The target is the bacterial biotin carboxyl carrier protein of acetyl-CoA carboxylase, possibly just one domain of it.

Target sequence: MEVKAPIVGTFYRAPSPDAEPFVKEGDTVKKGQVLCIIEAMKLMNEIESEVAGVVRKVLVNNGEPVEYGQVLFIIEPA

Starting nanobody, numbered sequentially along the chain: QVQLQESGGGLVQAGGSLRLSCAASGRTSGIAKYGWFRKAPGKEREFVAAIILVTEDLYYADSVKGRFAFSRDNAKNTVYLQMNSLKPEDTAVYYCVASTSVKRPVSSEEGWDYWGQGTQVTVSS

Backbone model:
């Protein structure tokens, strides 16, 4: 299952520069769990998993721009 | 959970300075933003200052901009509010605030999950 960017912005994997990422490849996630933040024009968007499952891929590096519809994560549903 | 403990309040003459500190303890690794609010007698709580940690963006209320400075010591899980050129209208109880979510605007009280007990700042004329 692909998790796609709902907006253009900057991708952040963690709540702060020194914190662990919200999720890593291999992590089990629950429905509603925050996966990343996309920041656009100082507005913060928390991207949540729509399914419970396992994170198979993280496809964007922290601090990189993303486009609308760009695939951010691959999650294998439980 | 997260506990916040303010210190550094007190009585000061108008034109003076104070530095407030807020030490965070508990499960602080998930904190996404810190801030300060204040409550003056007879007024509603108002936003003072905040930081969004992932972007390091700083926000200030117009009434304190240029006089107050927010800073953070990552190693000590501590944030500070340097208050300069203090005025009697700055008299208030100052609250340190934190949240693990960035969904709500920093100026909204509802966007903050953790609140300290407050520290009194009194500015005499």
């Amino acid at each position: 299952m692909e998790v796609k960017a709902p907006i253009v912005g900057t991708f952040y994997r963690a709540p702060s520069p020194d914190a662990e990422p919200f999720v890593k490849e291999g992590d089990t996630v629950k429905k509603g769990q925050v996966l990343c933040i996309i920041e656009a024009m100082k507005l913060m968007n928390e991207i949540e998993s729509e399914v419970a499952g396992v994170v198979r891929k993280v496809l964007v590096n922290n601090g990189e721009p993303v486009e609308y519809g760009q695939v951010l994560f691959i999650i294998e549903p439980a | 959970q997260v506990q916040l403990q303010e210190s550094g309040g007190g009585l000061v003459q108008a034109g003076g300075s104070l530095r407030l500190s807020c030490a965070a303890s508990g499960r602080t690794s998930g904190i996404a933003k810190y801030g300060w609010f204040r409550k003056a007698p007879g007024k509603e709580r108002e936003f003072v200052a905040a930081i969004i940690l992932v972007t390091e963006d700083l926000y200030y209320a117009d009434s304190v901009k240029g006089r107050f400075a927010f800073s953070r010591d990552n190693a000590k899980n501590t944030v500070y509010l340097q208050m300069n050129s203090l005025k009697p209208e700055d008299t208030a109880v100052y609250y340190c605030v934190a949240s693990t979510s960035v969904k709500r605007p920093v100026s909204s009280e509802e966007g903050w999950d953790y609140w300290g007990q407050g520290t009194q700042v009194t500015v005499s004329s």

All structures and binding effects here come from computation, not measurement.

## Mutant 1: S29→I/T55→G

In the binder's CDR1, S29 grazes the target's P15 and A19, while T55 in CDR2 rests against the target's Y12, E39 and M44. According to the prediction, S29→I/T55→G makes the binder much worse at holding the target. The mutant has no reliable placement, perhaps because glycine leaves that patch uncovered. The starting design remains the parent sequence, the one each mutant is built on and compared with.

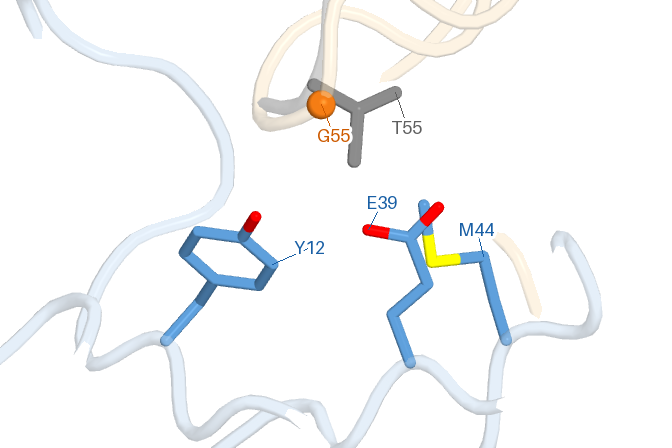
T55→G beside the target's Y12, E39 and M44, with the old side chain gray, the new one orange and target residues blue. In every panel, a dashed line is a polar contact in that particular model; only those that persist from model to model count as bonds in the text.

## Mutant 2: L53→N/V54→M

Let's talk about L53→N/V54→M, in CDR2, where L53 lies against the target's S16 and V54 against its Y12. The pair is predicted to hurt binding, and the pose becomes uncertain. Polar asparagine or a longer, flexible methionine may spoil a compact nonpolar fit.

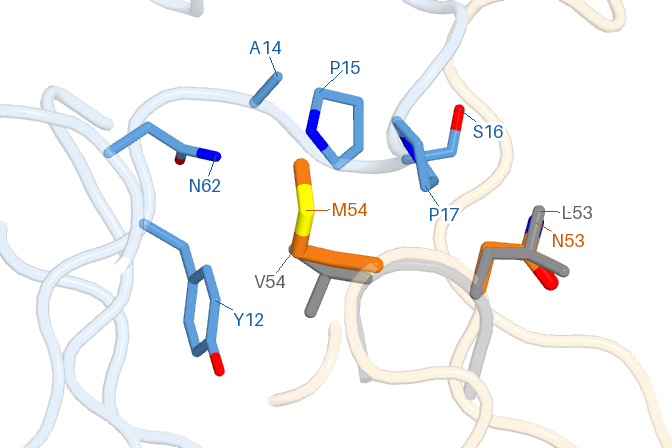
L53→N/V54→M near the target's Y12, P15 and S16.

## Mutant 3: I52→L/L53→T/V54→I

These changes cover the same pair plus I52, which contacts the target's M44. Predicted binding, given I52→L/L53→T/V54→I, drops sharply. No dependable pose emerges. Two of the changes are conservative, so exact shape may matter in CDR2, though losing L53 could be enough by itself.

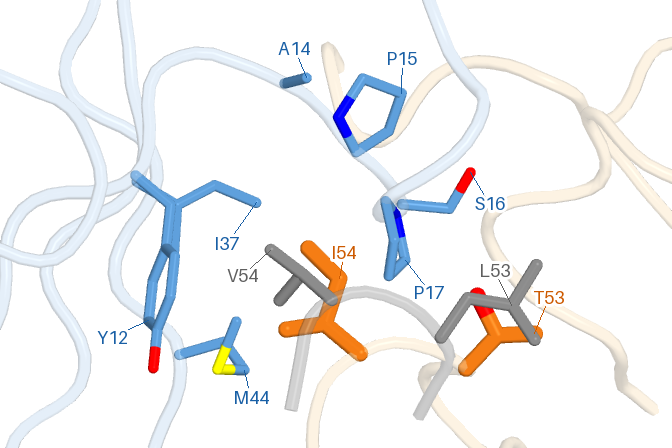
L53→T/V54→I near the target's Y12, P15, S16 and M44.

## Mutant 4: G30→R/T55→I

G30 in CDR1 only brushes the target's P15, and T55 sits on its Y12, E39 and M44. According to the prediction, G30→R/T55→I makes the binder much better at holding the target, and this becomes the parent sequence.

R30 lies along the target's P15 and hydrogen-bonds to the backbone of E20. I55 keeps threonine's partners, probably offering a better nonpolar surface to the aromatic ring and the methionine. The binder's V54 also reaches the target's P15, and its D57 no longer crowds the like-charged E39. Either change, or both, could be responsible.

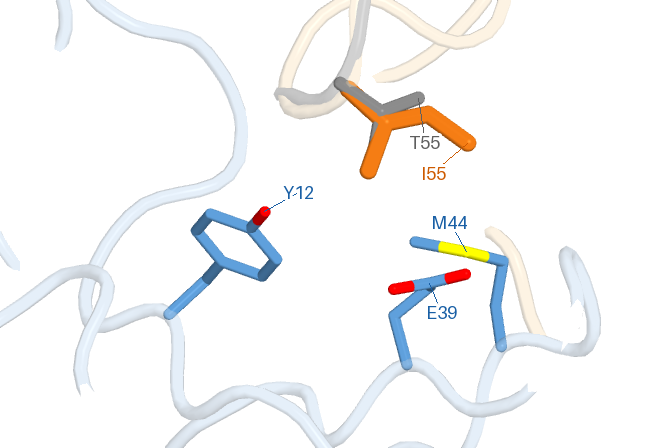
T55→I against the target's Y12, E39 and M44.

## Mutant 5: D57→V/V102→I

Now take D57→V/V102→I. D57 in CDR2 forms a salt bridge with the target's K42. V102 in CDR3 nestles against the target's I37, M44 and E46, with a backbone hydrogen bond to E46. The changes hurt predicted binding.

I102 keeps those contacts, and V57 touches the target's K42 and M44 but cannot pair with the lysine's charge. The binder's V54 trades packing against the target's P15 for a backbone hydrogen bond to it and contact with I37. The lost salt bridge is the likeliest cost.

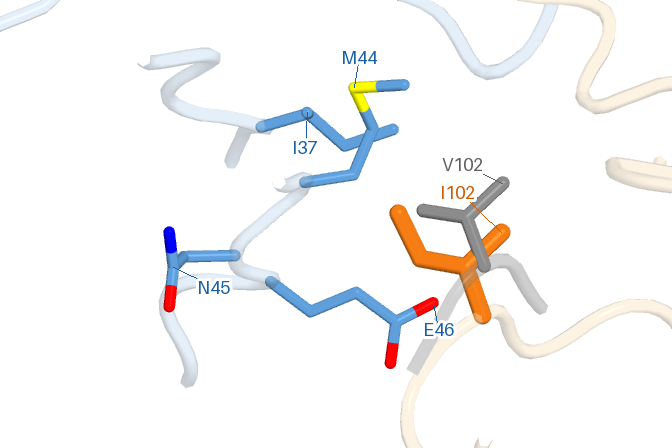
V102→I among the target's I37, M44 and E46.

## Mutant 6: R30→L/L53→F

R30 holds the target's P15 and E20 backbone, and L53 meets its S16. With R30→L/L53→F, computed binding falls steeply, and the binder finds no convincing pose. Leucine cannot make arginine's side-chain hydrogen bond, and phenylalanine may be too bulky beside the target's loop.

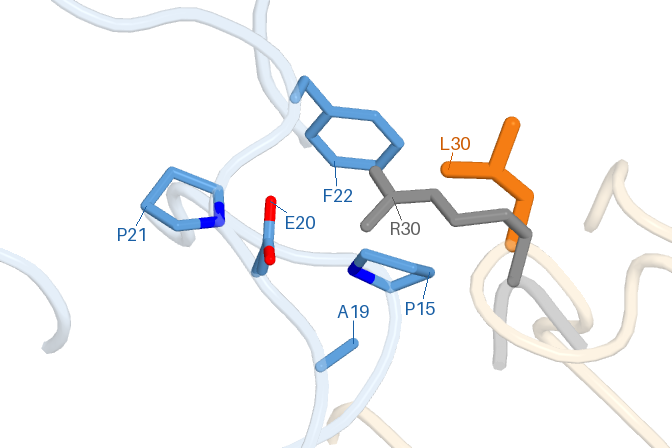
R30→L near the target's P15, A19 and E20.

## Mutant 7: S29→D/I31→L/V106→P

In CDR1, S29 skims the target's A19 and I31 its P15 and S16, while V106 in CDR3 has no lasting contact. According to the prediction, S29→D/I31→L/V106→P makes the binder better at holding the target, and all three changes enter the parent sequence. The contacts stay as they were and don't explain the gain. Proline may stiffen CDR3, but that is a guess.

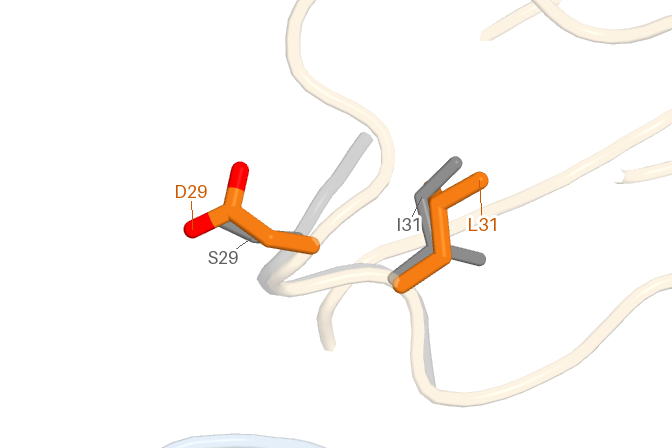
S29→D/I31→L, with no target residue close enough to be drawn.

## Mutant 8: L31→W/V54→S/V102→Y

Let's talk about L31→W/V54→S/V102→Y. L31 lightly touches the target's P15 and S16, V54 sits against Y12, P15 and S16, and V102 against I37, M44 and E46. The combination is predicted to hurt binding badly, and leaves no trustworthy pose. The large rings may not fit, and serine gives up valine's nonpolar surface.

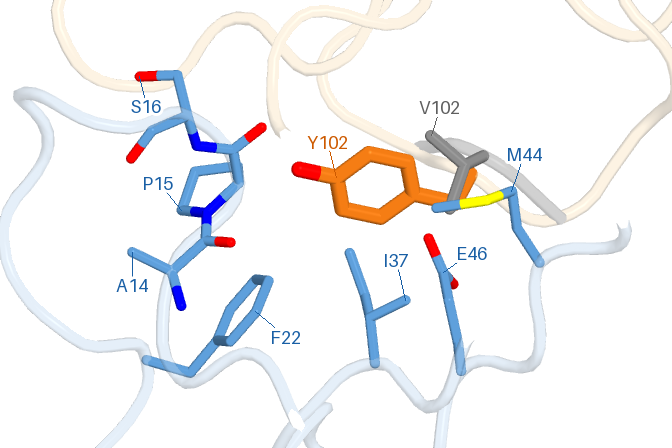
V102→Y laid onto the earlier design's pose, near the target's I37, M44 and E46.

## Mutant 9: D29→K/I55→D

D29 is at the fringe by the target's A19, whereas I55 covers its Y12, E39 and M44. Predicted binding, given D29→K/I55→D, drops a long way. K29 merely grazes the target's P15 and A19. D55 loses isoleucine's packing and puts a negative charge near the target's E39, which probably does most of the harm, even though the binder's V54 picks up M44.

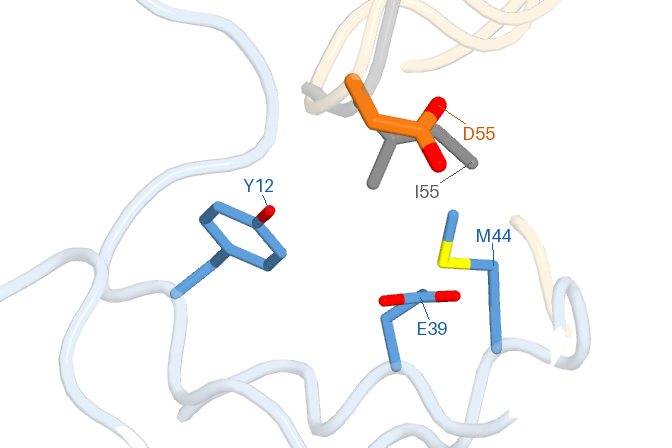
I55→D beside the target's Y12, E39 and M44.

## Mutant 10: D29→S/R30→G/P106→V

These changes restore starting residues. D29 hardly meets the target and P106 has no steady partner, but R30 engages the target's P15 and E20 backbone. According to the prediction, the reversion makes the binder much worse at holding the target. G30 only brushes P15 and the hydrogen bond is gone. With little altered at the other two sites, arginine looks like the main loss.

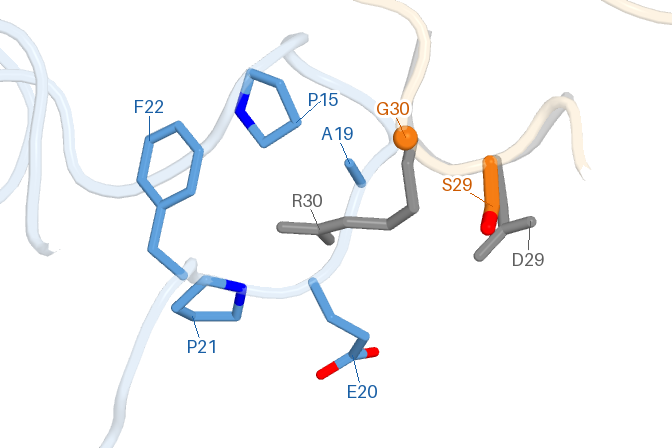
D29→S/R30→G near the target's P15, A19 and E20.

## Mutant 11: V54→A/I55→L/K103→G

Consider V54→A/I55→L/K103→G. V54 and I55 flank the target's Y12, and K103 in CDR3 forms a salt bridge with its E48. The changes hurt predicted binding severely, and no pose is well supported. A smaller side chain at 54, different branching at 55 and the missing charge at 103 could each contribute.

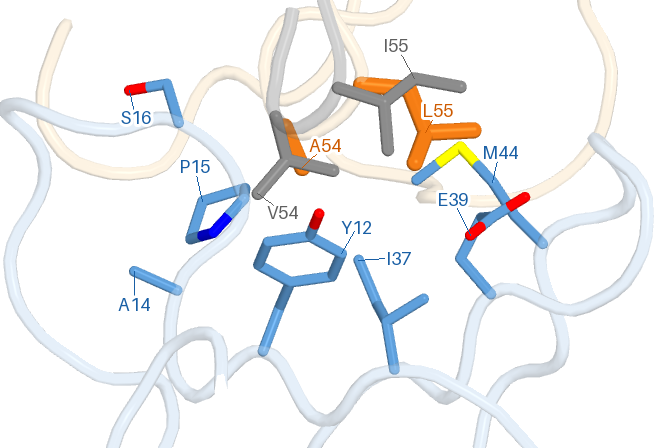
V54→A/I55→L near the target's Y12, P15, E39 and M44.

## Mutant 12: L31→K/V102→Q

L31 is in slight contact with the target's P15 and S16, and V102 is tucked against its I37, M44 and E46. Given L31→K/V102→Q, computed binding plunges, with no settled pose. Polar glutamine is probably a poor partner for isoleucine and methionine, though the new lysine may share the blame.

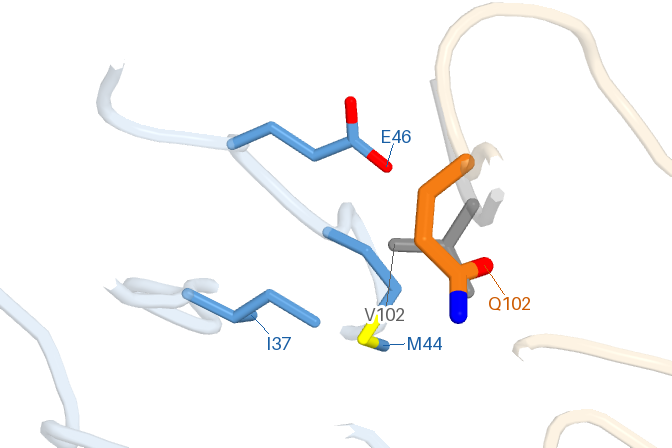
V102→Q by the target's I37, M44 and E46.

## Mutant 13: R30→G/L31→I/I55→T

Here the starting residues return where R30 and L31 face the target's P15 loop and I55 covers its Y12, E39 and M44. According to the prediction, this makes the binder far worse at holding the target.

T55 keeps the same neighbours, but the hydrogen bond to the target's E20 disappears and the binder's V54 leaves P15. D57 loses its salt bridge to the target's K42 and again sits near E39. This mirrors mutant 4, suggesting that R30 and I55 together help seat the rest of CDR2.

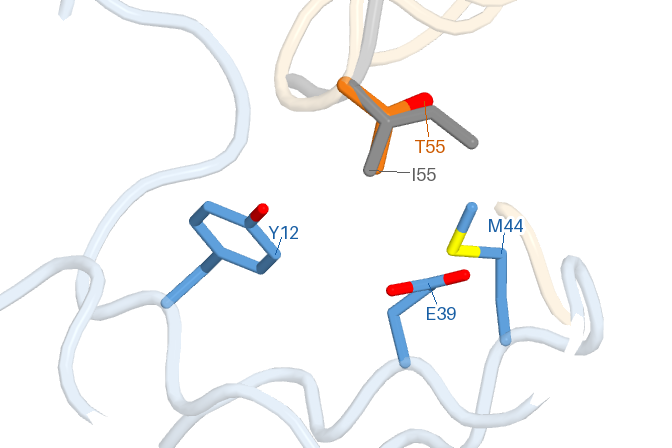
I55→T against the target's Y12, E39 and M44.

## Mutant 14: Y59→E/S101→G

Let's talk about Y59→E/S101→G. Y59 in CDR2 hydrogen-bonds to the backbone of the target's K42, and S101 in CDR3 to its E46. The pair leaves predicted binding about the same, and is not carried forward. E59 has no steady contact and G101 only skims E46. Both bonds seem dispensable, perhaps because water can replace them.

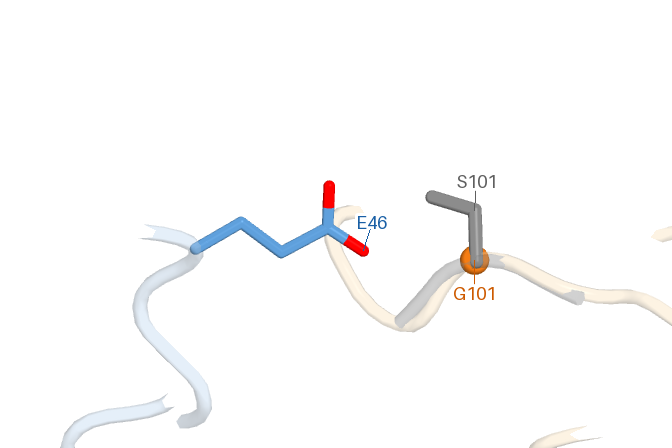
S101→G beside the target's E46.

## Mutant 15: Y59→N/S108→V

Y59 bonds to the target's K42 backbone, and S108 in CDR3 has no regular partner. Predicted binding, given Y59→N/S108→V, rises, and this is the new parent sequence. Neither new residue touches the target consistently, but the binder's I55 now also reaches K42. The effect is presumably indirect, and shrinking residue 59 is not sufficient on the evidence of mutant 14.

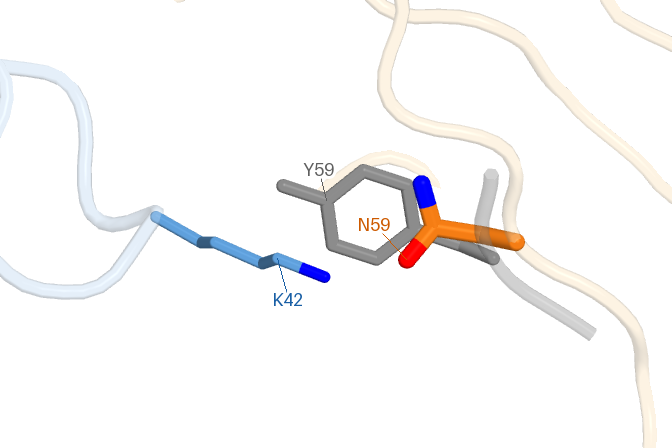
Y59→N near the target's K42.

## Mutant 16: I55→R/D57→E

I55 now spans the target's Y12, E39, K42 and M44, and D57 pairs with K42. According to the prediction, I55→R/D57→E makes the binder much worse at holding the target.

R55 forms a salt bridge with the target's E39 and keeps Y12, but gives up K42 and M44. E57 loses K42 and approaches the like-charged E39. The binder's A32 and V54 both leave the target's P15, with V54 gaining M44. The new charge pair apparently cannot pay for this disruption.

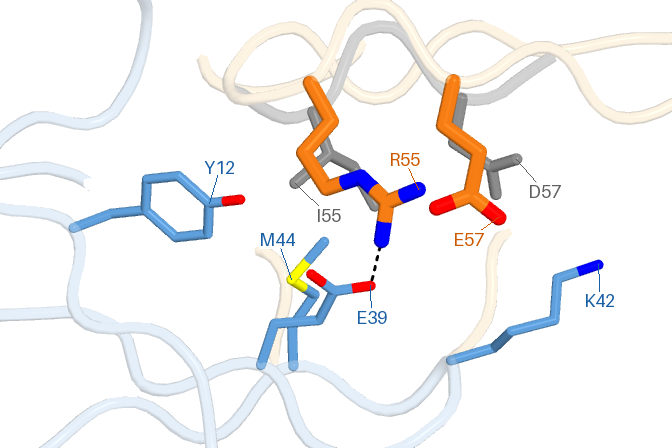
I55→R/D57→E among the target's Y12, E39, K42 and M44.

## Mutant 17: L31→M/I55→V

Now take L31→M/I55→V, with L31 grazing the target's P15 and S16 and I55 lying across its Y12, E39, K42 and M44. The changes are predicted to hurt binding. M31 stays peripheral, and the binder's A32 loses the target's P15. V55 retains Y12 and M44 but not E39 or K42, so valine is probably a little too short.

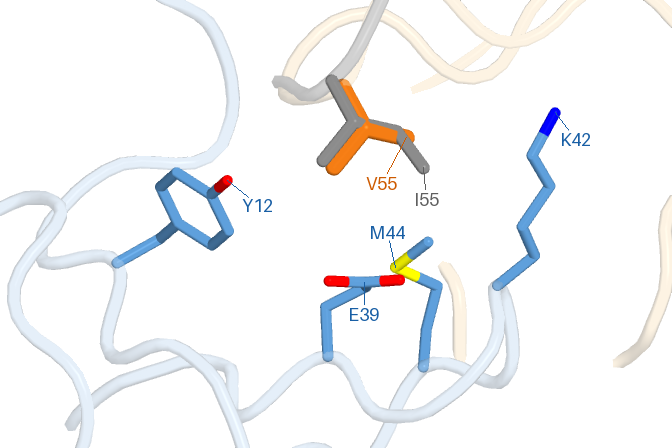
I55→V by the target's Y12, E39, K42 and M44.

## Mutant 18: D29→V/R30→Y

D29 brushes the target's A19, and R30 holds its P15 and E20 backbone. With D29→V/R30→Y, modelled binding drops heavily.

V29 makes no steady contact. Y30 lies against the target's A19 and E20 without the hydrogen bond, and neither it nor A32 packs against P15. The binder's V54 gains the target's M44 and a backbone bond to P15, and framework R72 pairs with the target's D18. These additions evidently don't compensate, probably because arginine's grip on the loop is gone.

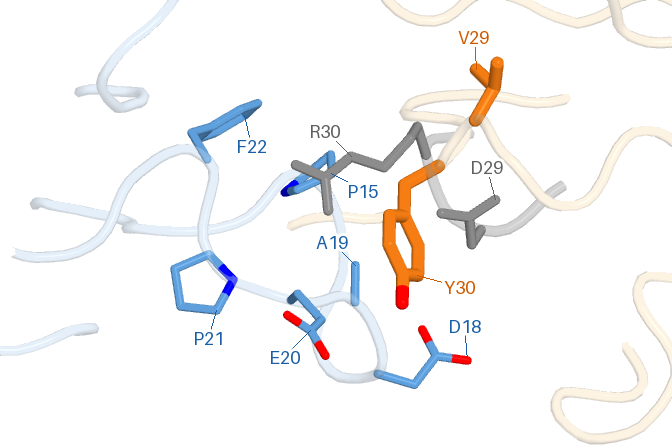
D29→V/R30→Y near the target's P15, D18, A19 and E20.

## Mutant 19: I55→V/S101→R

I55 covers the target's Y12, E39, K42 and M44, and S101 hydrogen-bonds to its E46. According to the prediction, I55→V/S101→R makes the binder worse at holding the target.

R101 contacts the target's V34 and forms salt bridges with E46 and E48. However, V55 again misses E39 and K42, and framework N74 loses its hydrogen bond to the target's D18. Valine is the common suspect with mutant 17, so arginine's own effect remains unclear.

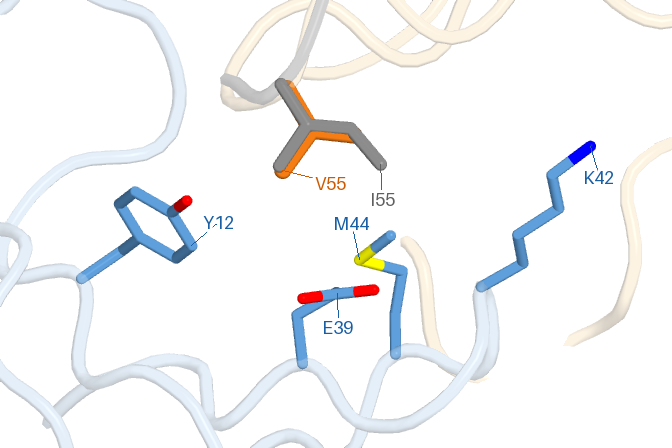
I55→V beside the target's Y12, E39, K42 and M44.

## What this target wants

The best design is mutant 15, carrying S29→D/G30→R/I31→L/T55→I/Y59→N/V106→P/S108→V. It has a confidently modelled interface and is predicted to bind far better than the start.

Final sequence: QVQLQESGGGLVQAGGSLRLSCAASGRTDRLAKYGWFRKAPGKEREFVAAIILVIEDLNYADSVKGRFAFSRDNAKNTVYLQMNSLKPEDTAVYYCVASTSVKRPPSVEEGWDYWGQGTQVTVSS

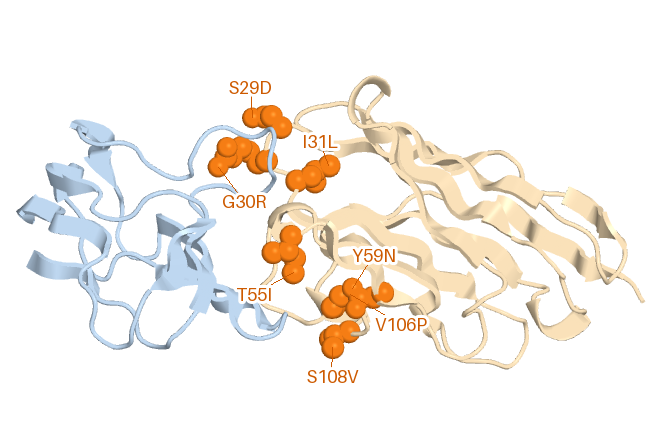
The final complex, with the target pale blue, the binder pale orange and side chains that differ from the start as orange spheres.

The predictions favor a nonpolar core of moderately sized side chains. The binder's I55 covers the target's Y12, E39, K42 and M44, with I52 on M44, L53 on S16 and V54 on Y12 and P15. From CDR3, V102 fits against the target's I37, M44 and E46 and bonds to E46 through its backbone.

Around this core they favor arginine at binder position 30, which lies on the target's P15 alongside A32 and reaches the E20 backbone. They also retain the binder's D57 opposite K42, K103 opposite E48 and N74 bonded to D18. The hydrogen bonds from binder positions 59 and 101 look optional, and the gains involving 29, 31, 59, 106 and 108 have no clear explanation in direct contacts.

The predictions argue against shrinking or charging position 55, putting acid near the target's E39, replacing R30, and making 54 or 102 polar or bulky. New salt bridges do not rescue mutants that lose core packing. Because every mutant combines changes, each preference at a single position remains an inference.